# Reading a minibinder's interface with a DUF5615 protein

The surface this binder covers combines an arginine-rich helix, exposed hydrophobic side chains, an acidic spot and polar loops. It belongs to a bacterial DUF5615 domain-containing protein, and the binder is a helical miniprotein of 76 residues.

Target sequence: MKVLLDVGVSPRLRRPLREQLGVVAVESAELHNWGSLRDDELLAAAKRGGFTAFVTTDKRMAAEQPHAPVAIIAVDHGTRAGLVAGAAGIAEAIRSTRPGEHRLVPIARVRR

Starting binder: MTLEEAEDMIRRFIPDPEFRERLLRMVREGGDDLDEVRRRLRALPDSPDKFNALKLLWFWQDGEMSMEEFEKFVGQ

Folding the sequences together gives this model.
């Protein structure tokens, strides 16, 4: 299992997500220079890179990609503190979502 | 990571002097608000230095990845 984080997802999510998922590669699209790719190009690059799940704050992408080659985990909003606090829920969505499916994970809004 | 450490990494991984100085200014002005620095970087035209700068910001905020592992991504 390899998990790709969208460029809009805080880097601070990587560590707690790895703690929840065990021995799993979690990498940012930033490390691959994929921040400028269109949605379909990004998801294709993710599949080619061996990623099985994609975490994003873009709820529209999740709805607009019904045949995505990877599971799409859309988070309600992407504040650093909210993502970190929600890491267990995000990890559960990753475990339970198949390619071509998507899940919306509610993230508690934290002050700032 | 201290501002001095950040500046040392910028000098190491950002070879273009004008981009390096621009990035140093952004980091100094942003203080500990790296998300704002990232937004400013993303507004620039794509370039190898921009991509490396974005990777540096990512590395600093992650805080877990080793320098050895990070170096494998820089300059791609």
């Amino acid at each position: 299992m390899k998990v790709l984080l969208d460029v809009g997802v805080s880097p601070r999510l990587r560590r707690p997500l790895r703690e929840q998922l065990g021995v799993v590669a979690v990498e940012s699209a930033e490390l691959h220079n994929w921040g400028s790719l269109r949605d379909d190009e990004l998801l294709a690059a993710a599949k080619r890179g061996g990623f099985t799940a994609f975490v994003t704050t873009d709820k529209r992408m999740a709805a607009e990609q019904p045949h995505a080659p990877v599971a799409i985990i859309a988070v309600d909003h992407g504040t650093r503190a909210g993502l970190v606090a929600g890491a267990a829920g995000i990890a559960e969505a990753i475990r339970s979502t198949r390619p071509g499916e998507h899940r919306l994970v509610p993230i508690a809004r934290v002050r700032r | 990571m201290t501002l001095e450490e950040a500046e040392d990494m910028i000098r190491r991984f950002i070879p273009d002097p004008e981009f390096r100085e621009r990035l140093l200014r952004m980091v100094r002005e942003g203080g500990d608000d790296l998300d704002e620095v990232r937004r400013r970087l993303r507004a620039l035209p794509d370039s190898p230095d921009k991509f490396n700068a974005l990777k540096l910001l990512w590395f600093w905020q992650d805080g877990e990845m080793s320098m050895e592992e990070f170096e494998k991504f820089v300059g791609q």

Every structure here is computed rather than measured, and every verdict on binding is a prediction drawn from a modelled interface.

At the start, the binder's helix 4 lies across target P11, L31 and N33. Binder R42 reaches target V7 and E30, while binder D62 and E64 face the target's arginines. Each mutant is made from the running best, initially this design, and compared with it. Substitutions always refer to the binder.

## F51→W + K55→I

What does a larger ring plus a branched hydrocarbon do in helix 4? The mutant is expected to be a far weaker binder and has no reliable placement on the target. Binder F51 rests against target N33, while K55 lies along target L31 and hydrogen-bonds to N33. Isoleucine cannot make that bond and tryptophan may crowd the site, but their effects cannot be separated.

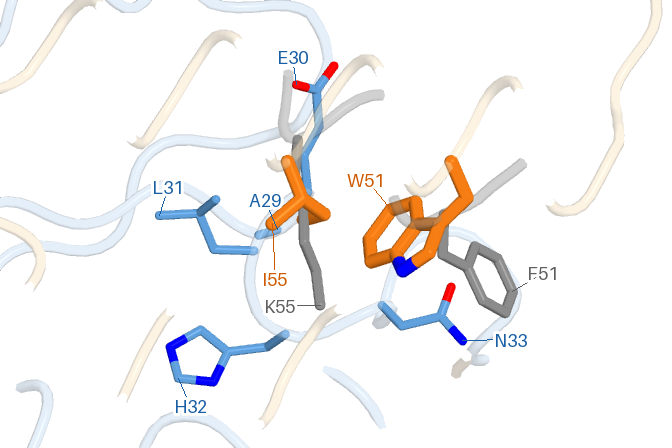
F51→W and K55→I near target L31 and N33, with old side chains gray, new ones orange and target residues blue. Throughout, dashed lines are the polar contacts of just the one model drawn; the text follows the consensus of the predictions, so the two can differ.

## D46→S

How does serine fare in place of this loop aspartate? The substitution is predicted to be severely damaging. Binder D46 hydrogen-bonds to target S36, and with serine the model finds no dependable binding arrangement. Serine can also form hydrogen bonds, so aspartate's reach or charge probably matters.

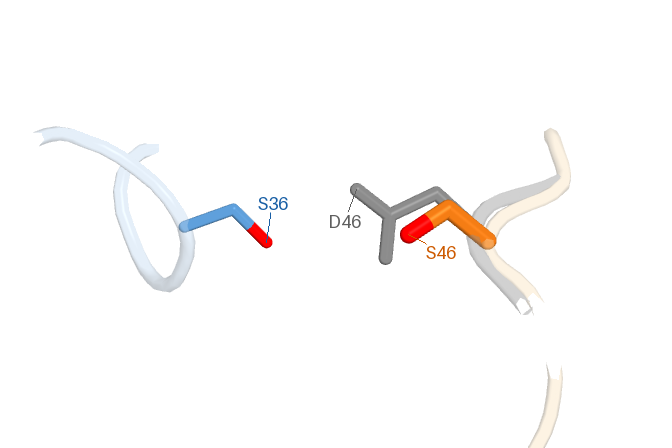
D46→S overlaid on the earlier design's pose, beside target S36.

## W58→F

What follows from a smaller aromatic ring in helix 4? A weaker binder is expected. Binder W58 spans target P11, R14, S28 and L31, whereas phenylalanine keeps the others but loses R14. Binder Q76 also loses its backbone hydrogen bond to target N33, and a new salt bridge from binder R38 to target E30 does not compensate. This patch seems to suit the broader indole ring.

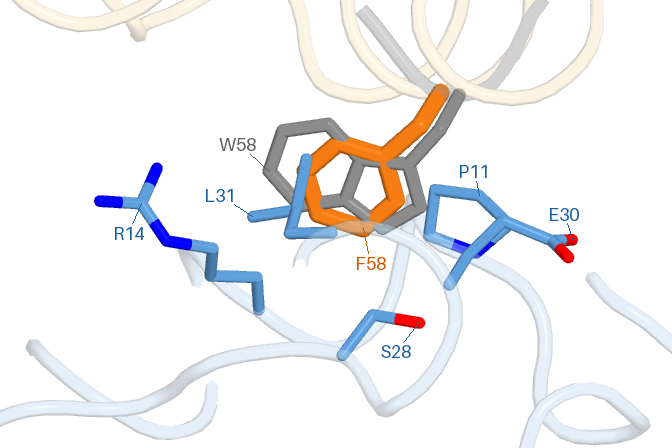
W58→F among target P11, R14, S28, E30 and L31.

## E4→Q + E64→P + F73→A

What happens when helix 1, a loop and helix 5 change together? The combination is predicted to be highly damaging, leaving the binder's position uncertain. Binder E4 has no lasting target contact, but E64 forms salt bridges with target R14 and R18, and F73 touches target L31. Losing that charge, losing the ring or constraining the loop with proline could each contribute.

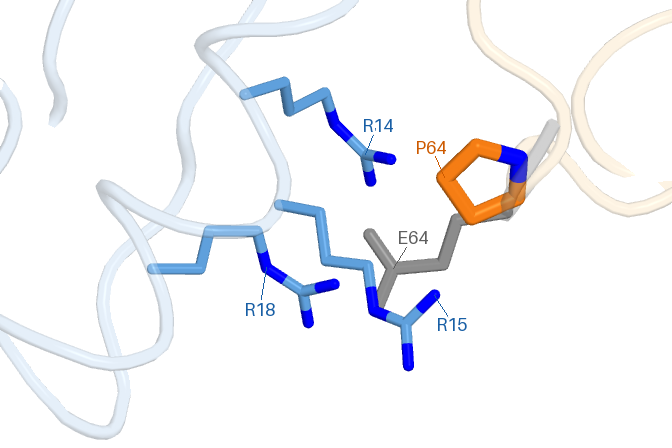
E64→P overlaid on the earlier design's pose, near target R14, R15 and R18.

## E64→D

Does shortening this acidic loop residue matter? The substitution is predicted to be advantageous, and the mutant becomes the running best. Like glutamate, aspartate pairs with target R14 and R18 and lies against R15. Elsewhere, binder W58 gains contact with target E30, and binder M65 with target R14. The shorter side chain may let its neighbours settle closer while preserving the charge match.

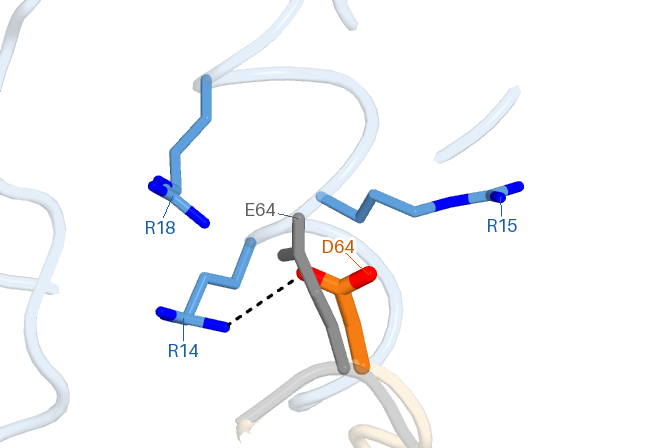
E64→D beside target R14, R15 and R18.

## D46→E + K55→N

How does a longer acid combine with a shorter, neutral residue at 55? This mutant is expected to be a much weaker binder, and it docks in no convincing way. Binder D46 only grazes target S36 in the running best, while K55 still engages target L31 and N33. Asparagine may be too short for both roles, though the glutamate could also be responsible.

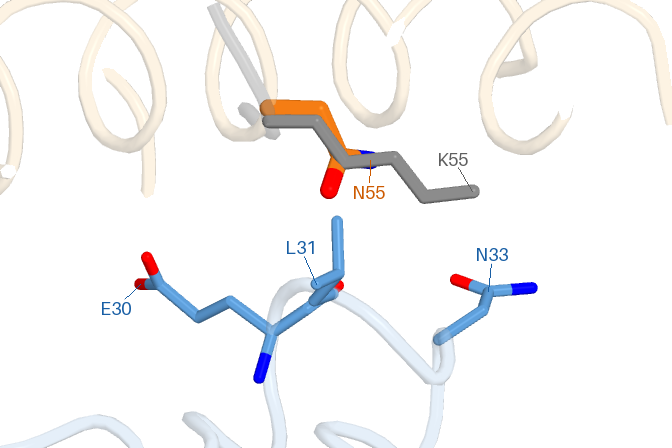
K55→N near target E30, L31 and N33.

## R38→Y + F51→L + Q61→F

What comes of adding two aromatic rings and removing another? Heavy damage is predicted, with no trustworthy model of the complex. Before the change, binder R38 in helix 3 brushes target P11 and E30, F51 meets target N33, and Q61 in helix 4 meets P11. New bulk around P11 might obstruct docking, but no substitution is isolated.

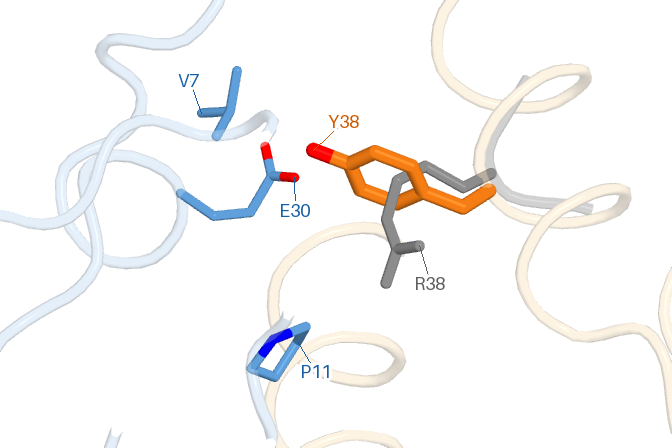
R38→Y overlaid on the earlier design's pose, near target V7, P11 and E30.

## L56→I + V74→I

What do isoleucines in helix 4 and the terminal loop do? The mutant is expected to be a stronger binder, and both substitutions join the running best. Neither position holds a steady target contact before or after. Binder R38, however, now rests against target P11 and forms a salt bridge with E30. A shift in the binder's own packing is plausible, although the contacts do not show how either substitution acts.

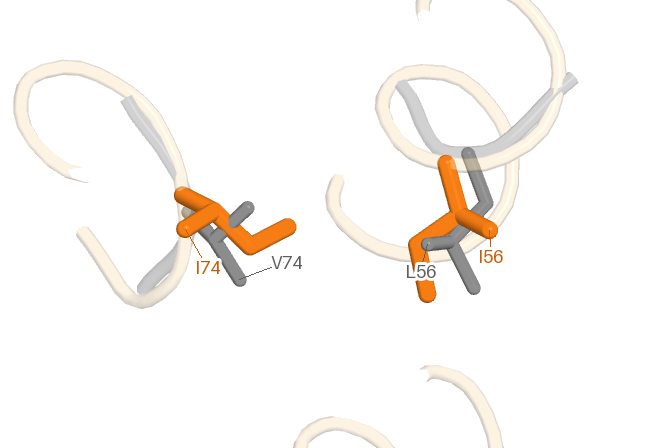
L56→I and V74→I, with no target residue close enough to be drawn.

## K55→R

How does arginine compare with lysine here? The exchange is predicted to be damaging. Arginine still lies along target L31, but hydrogen-bonds to its backbone instead of to N33. Binder D46 loses its bond to target S36 too, and new contacts from binder M65 to target L31 and binder F73 to target H32 do not make up the difference. Positive charge alone appears insufficient at this position.

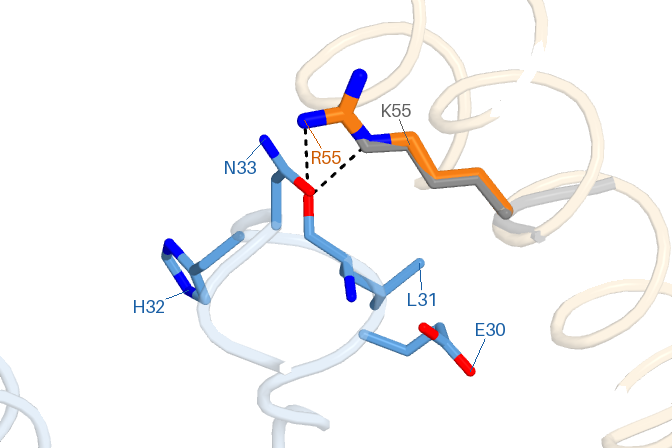
R55 replacing K55 near target E30, L31, H32 and N33.

## R42→I + K50→V + F73→V

What is the effect of three branched hydrophobic residues? Binding is expected to be far weaker, and the model cannot place the mutant with confidence. Binder R42 in helix 3 hydrogen-bonds to the backbone of target V7 and pairs with E30, neither of which an isoleucine side chain can do. Binder F73 covers target E27 and L31, while K50 only skims S36. Losing the arginine is a plausible cause, but is not tested alone.

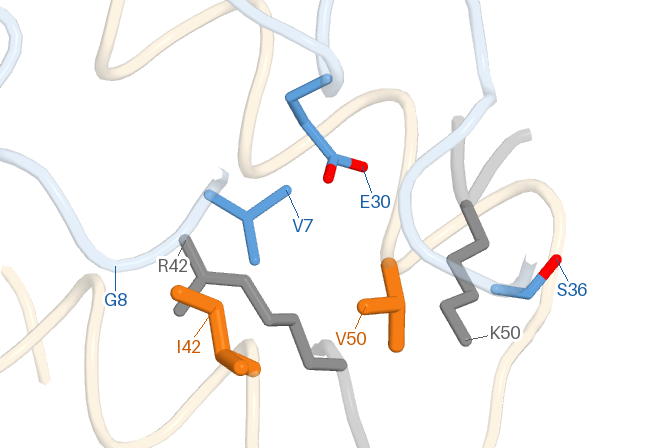
R42→I and K50→V near target V7, G8, E30 and S36.

## M65→I

What changes when this loop methionine becomes isoleucine? The result is expected to be a weaker binder. Binder M65 lies against target R14, which isoleucine hardly reaches. A long, flexible side chain probably follows the arginine better than a short, branched one.

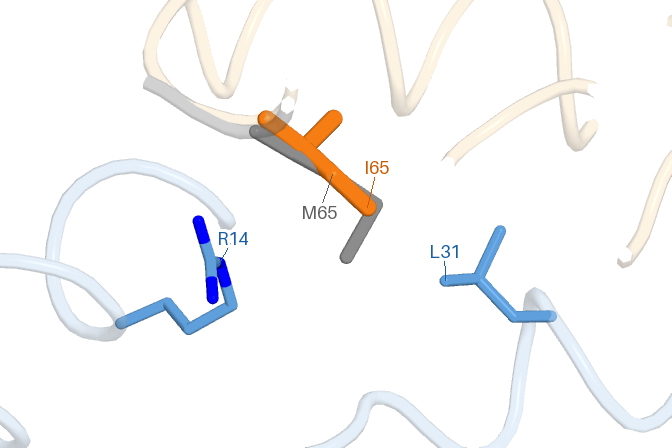
M65→I near target R14 and L31.

## K55→T + Q61→E

How does helix 4 respond to losing a base and gaining an acid? The pair is predicted to be very damaging, and no clear docking emerges. Threonine probably cannot match binder K55's reach to target L31 and N33. Binder Q61 touches target P11 and makes a backbone hydrogen bond to R12. An acid near R12 looks reasonable, but its own effect cannot be read from this pair.

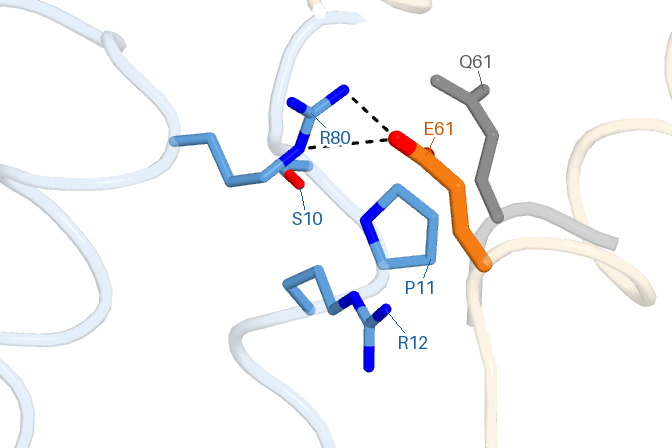
Q61→E near target S10, P11, R12 and R80.

## K50→H + Q61→A + D64→E

What happens when glutamate returns at 64 alongside two helix 4 substitutions? A much weaker binder is expected, with no well-defined complex. Binder D64 pairs with target R14, R15 and R18, Q61 meets P11 and R12, and K50 lightly touches S36. The starting design docks with E64, so the reversal alone seems unlikely to explain so large a loss.

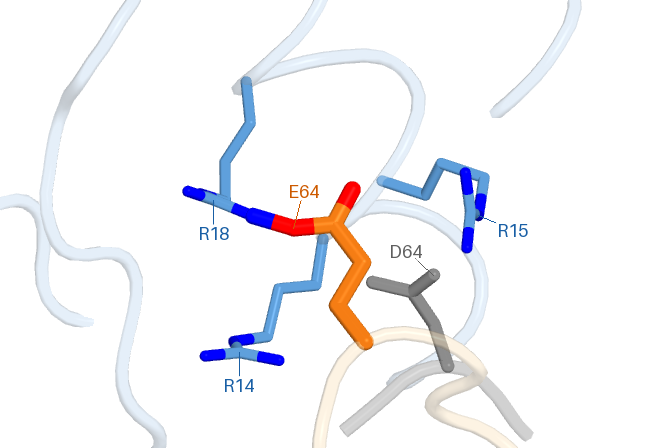
D64→E beside target R14, R15 and R18.

## R38→I + D46→E + L54→K

What follows from removing a positive charge in helix 3, adding one in helix 4 and lengthening the loop acid? The prediction is severe damage, with the binding position unresolved. Binder R38 contacts target P11 and pairs with E30, L54 rests against E30, and D46 bonds to target S36. Lysine could in principle pair with E30, but it does not rescue this combination.

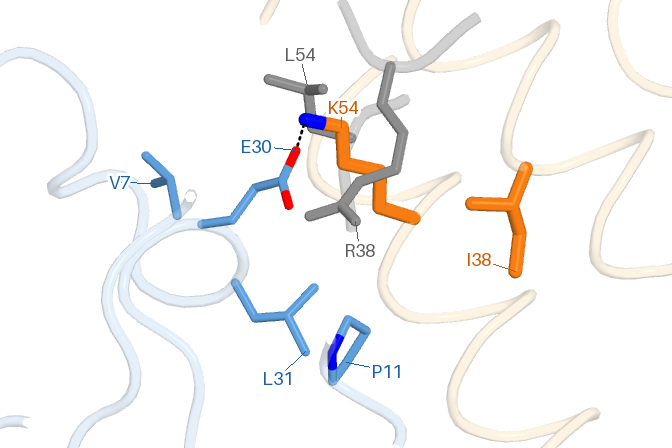
L54→K and R38→I near target V7, P11, E30 and L31.

## R22→E + F70→W + K72→R

How does a charge reversal in helix 2 combine with two larger residues in helix 5? The set is predicted to be advantageous, and all three enter the running best. Positions 22 and 72 have no persistent target contact before or after. Binder F70 rests on target L31, which tryptophan only brushes, and binder D64 loses its salt bridge to target R18. These contacts do not explain the gain.

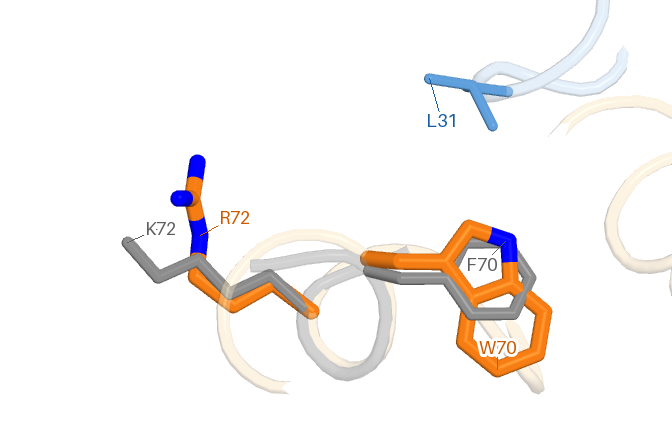
F70→W and K72→R, with target L31.

## R42→Q + M65→E + E69→F

What results from neutralizing position 42 and moving an acid from helix 5 to the loop? The mutant is expected to be a far weaker binder. Q42 hydrogen-bonds to target E30 but gives up arginine's salt bridge and its hold on V7, and binder R38 loses its bonds to both. E65 gains salt bridges with target R14 and R18, yet binder positions 64 and 69 lose theirs with R14. The new ion pairs apparently cannot offset these losses.

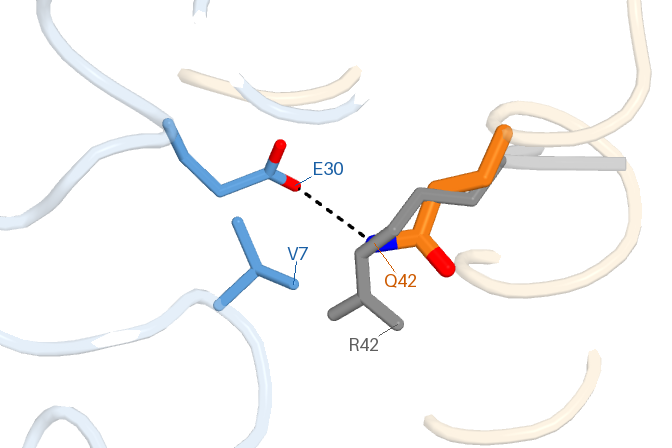
R42→Q near target V7 and E30.

## R42→K + D46→N

How do two chemically conservative substitutions fare together? They are predicted to be strongly damaging, and the model settles on no reliable complex. Lysine keeps the charge but lacks the broad guanidinium group with which binder R42 links target V7 and E30. Asparagine keeps the shape of binder D46, the partner of target S36, but loses its charge. Either difference could matter.

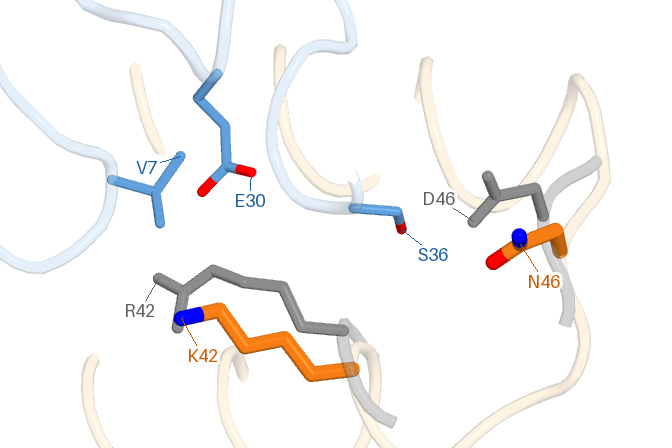
R42→K and D46→N overlaid on the earlier design's pose, near target V7, E30 and S36.

## What this target asks of a binder

The overall best carries R22→E + L56→I + E64→D + F70→W + K72→R + V74→I. It is expected to be a far stronger binder than the starting design, and its interface is modelled with confidence.

Final binder: MTLEEAEDMIRRFIPDPEFREELLRMVREGGDDLDEVRRRLRALPDSPDKFNALKILWFWQDGDMSMEEWERFIGQ

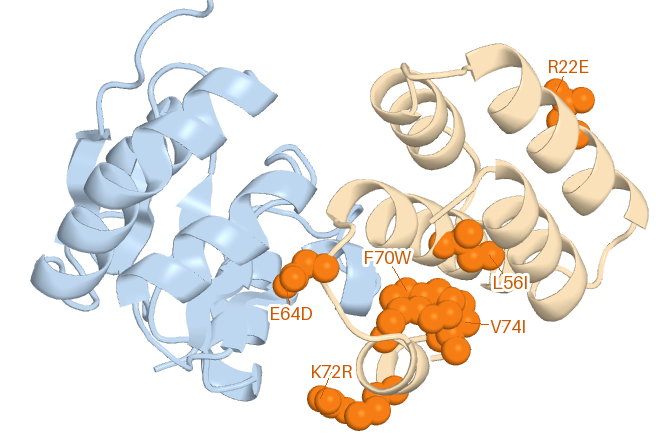
The final complex, with the target pale blue, the binder pale orange and side chains that differ from the start as orange spheres.

The predictions favor a broad tryptophan at binder position 58, covering target P11, R14, S28 and L31 and hydrogen-bonding to S28. They prefer lysine at 55 for target L31 and N33, and aspartate at 46 for target S36. Facing target R14 and R15, they favor a short acid at 64 and a flexible methionine at 65. Single substitutions support each of these choices.

The modelled interface also rests on binder R38 and R42, which hold the backbone of target V7 and pair with E30. Binder D62 and E69 pair with target R14, and D35 with R80, while F51, L54, Q61 and F73 supply close packing. These are best kept, though they are changed only in combinations or not at all.

The predictions argue against shrinking W58, shortening M65, stripping charge from the polar contacts or assuming that a similar side chain will do. They leave more room at the edge of the interface and away from it, where grouped substitutions bring predicted gains.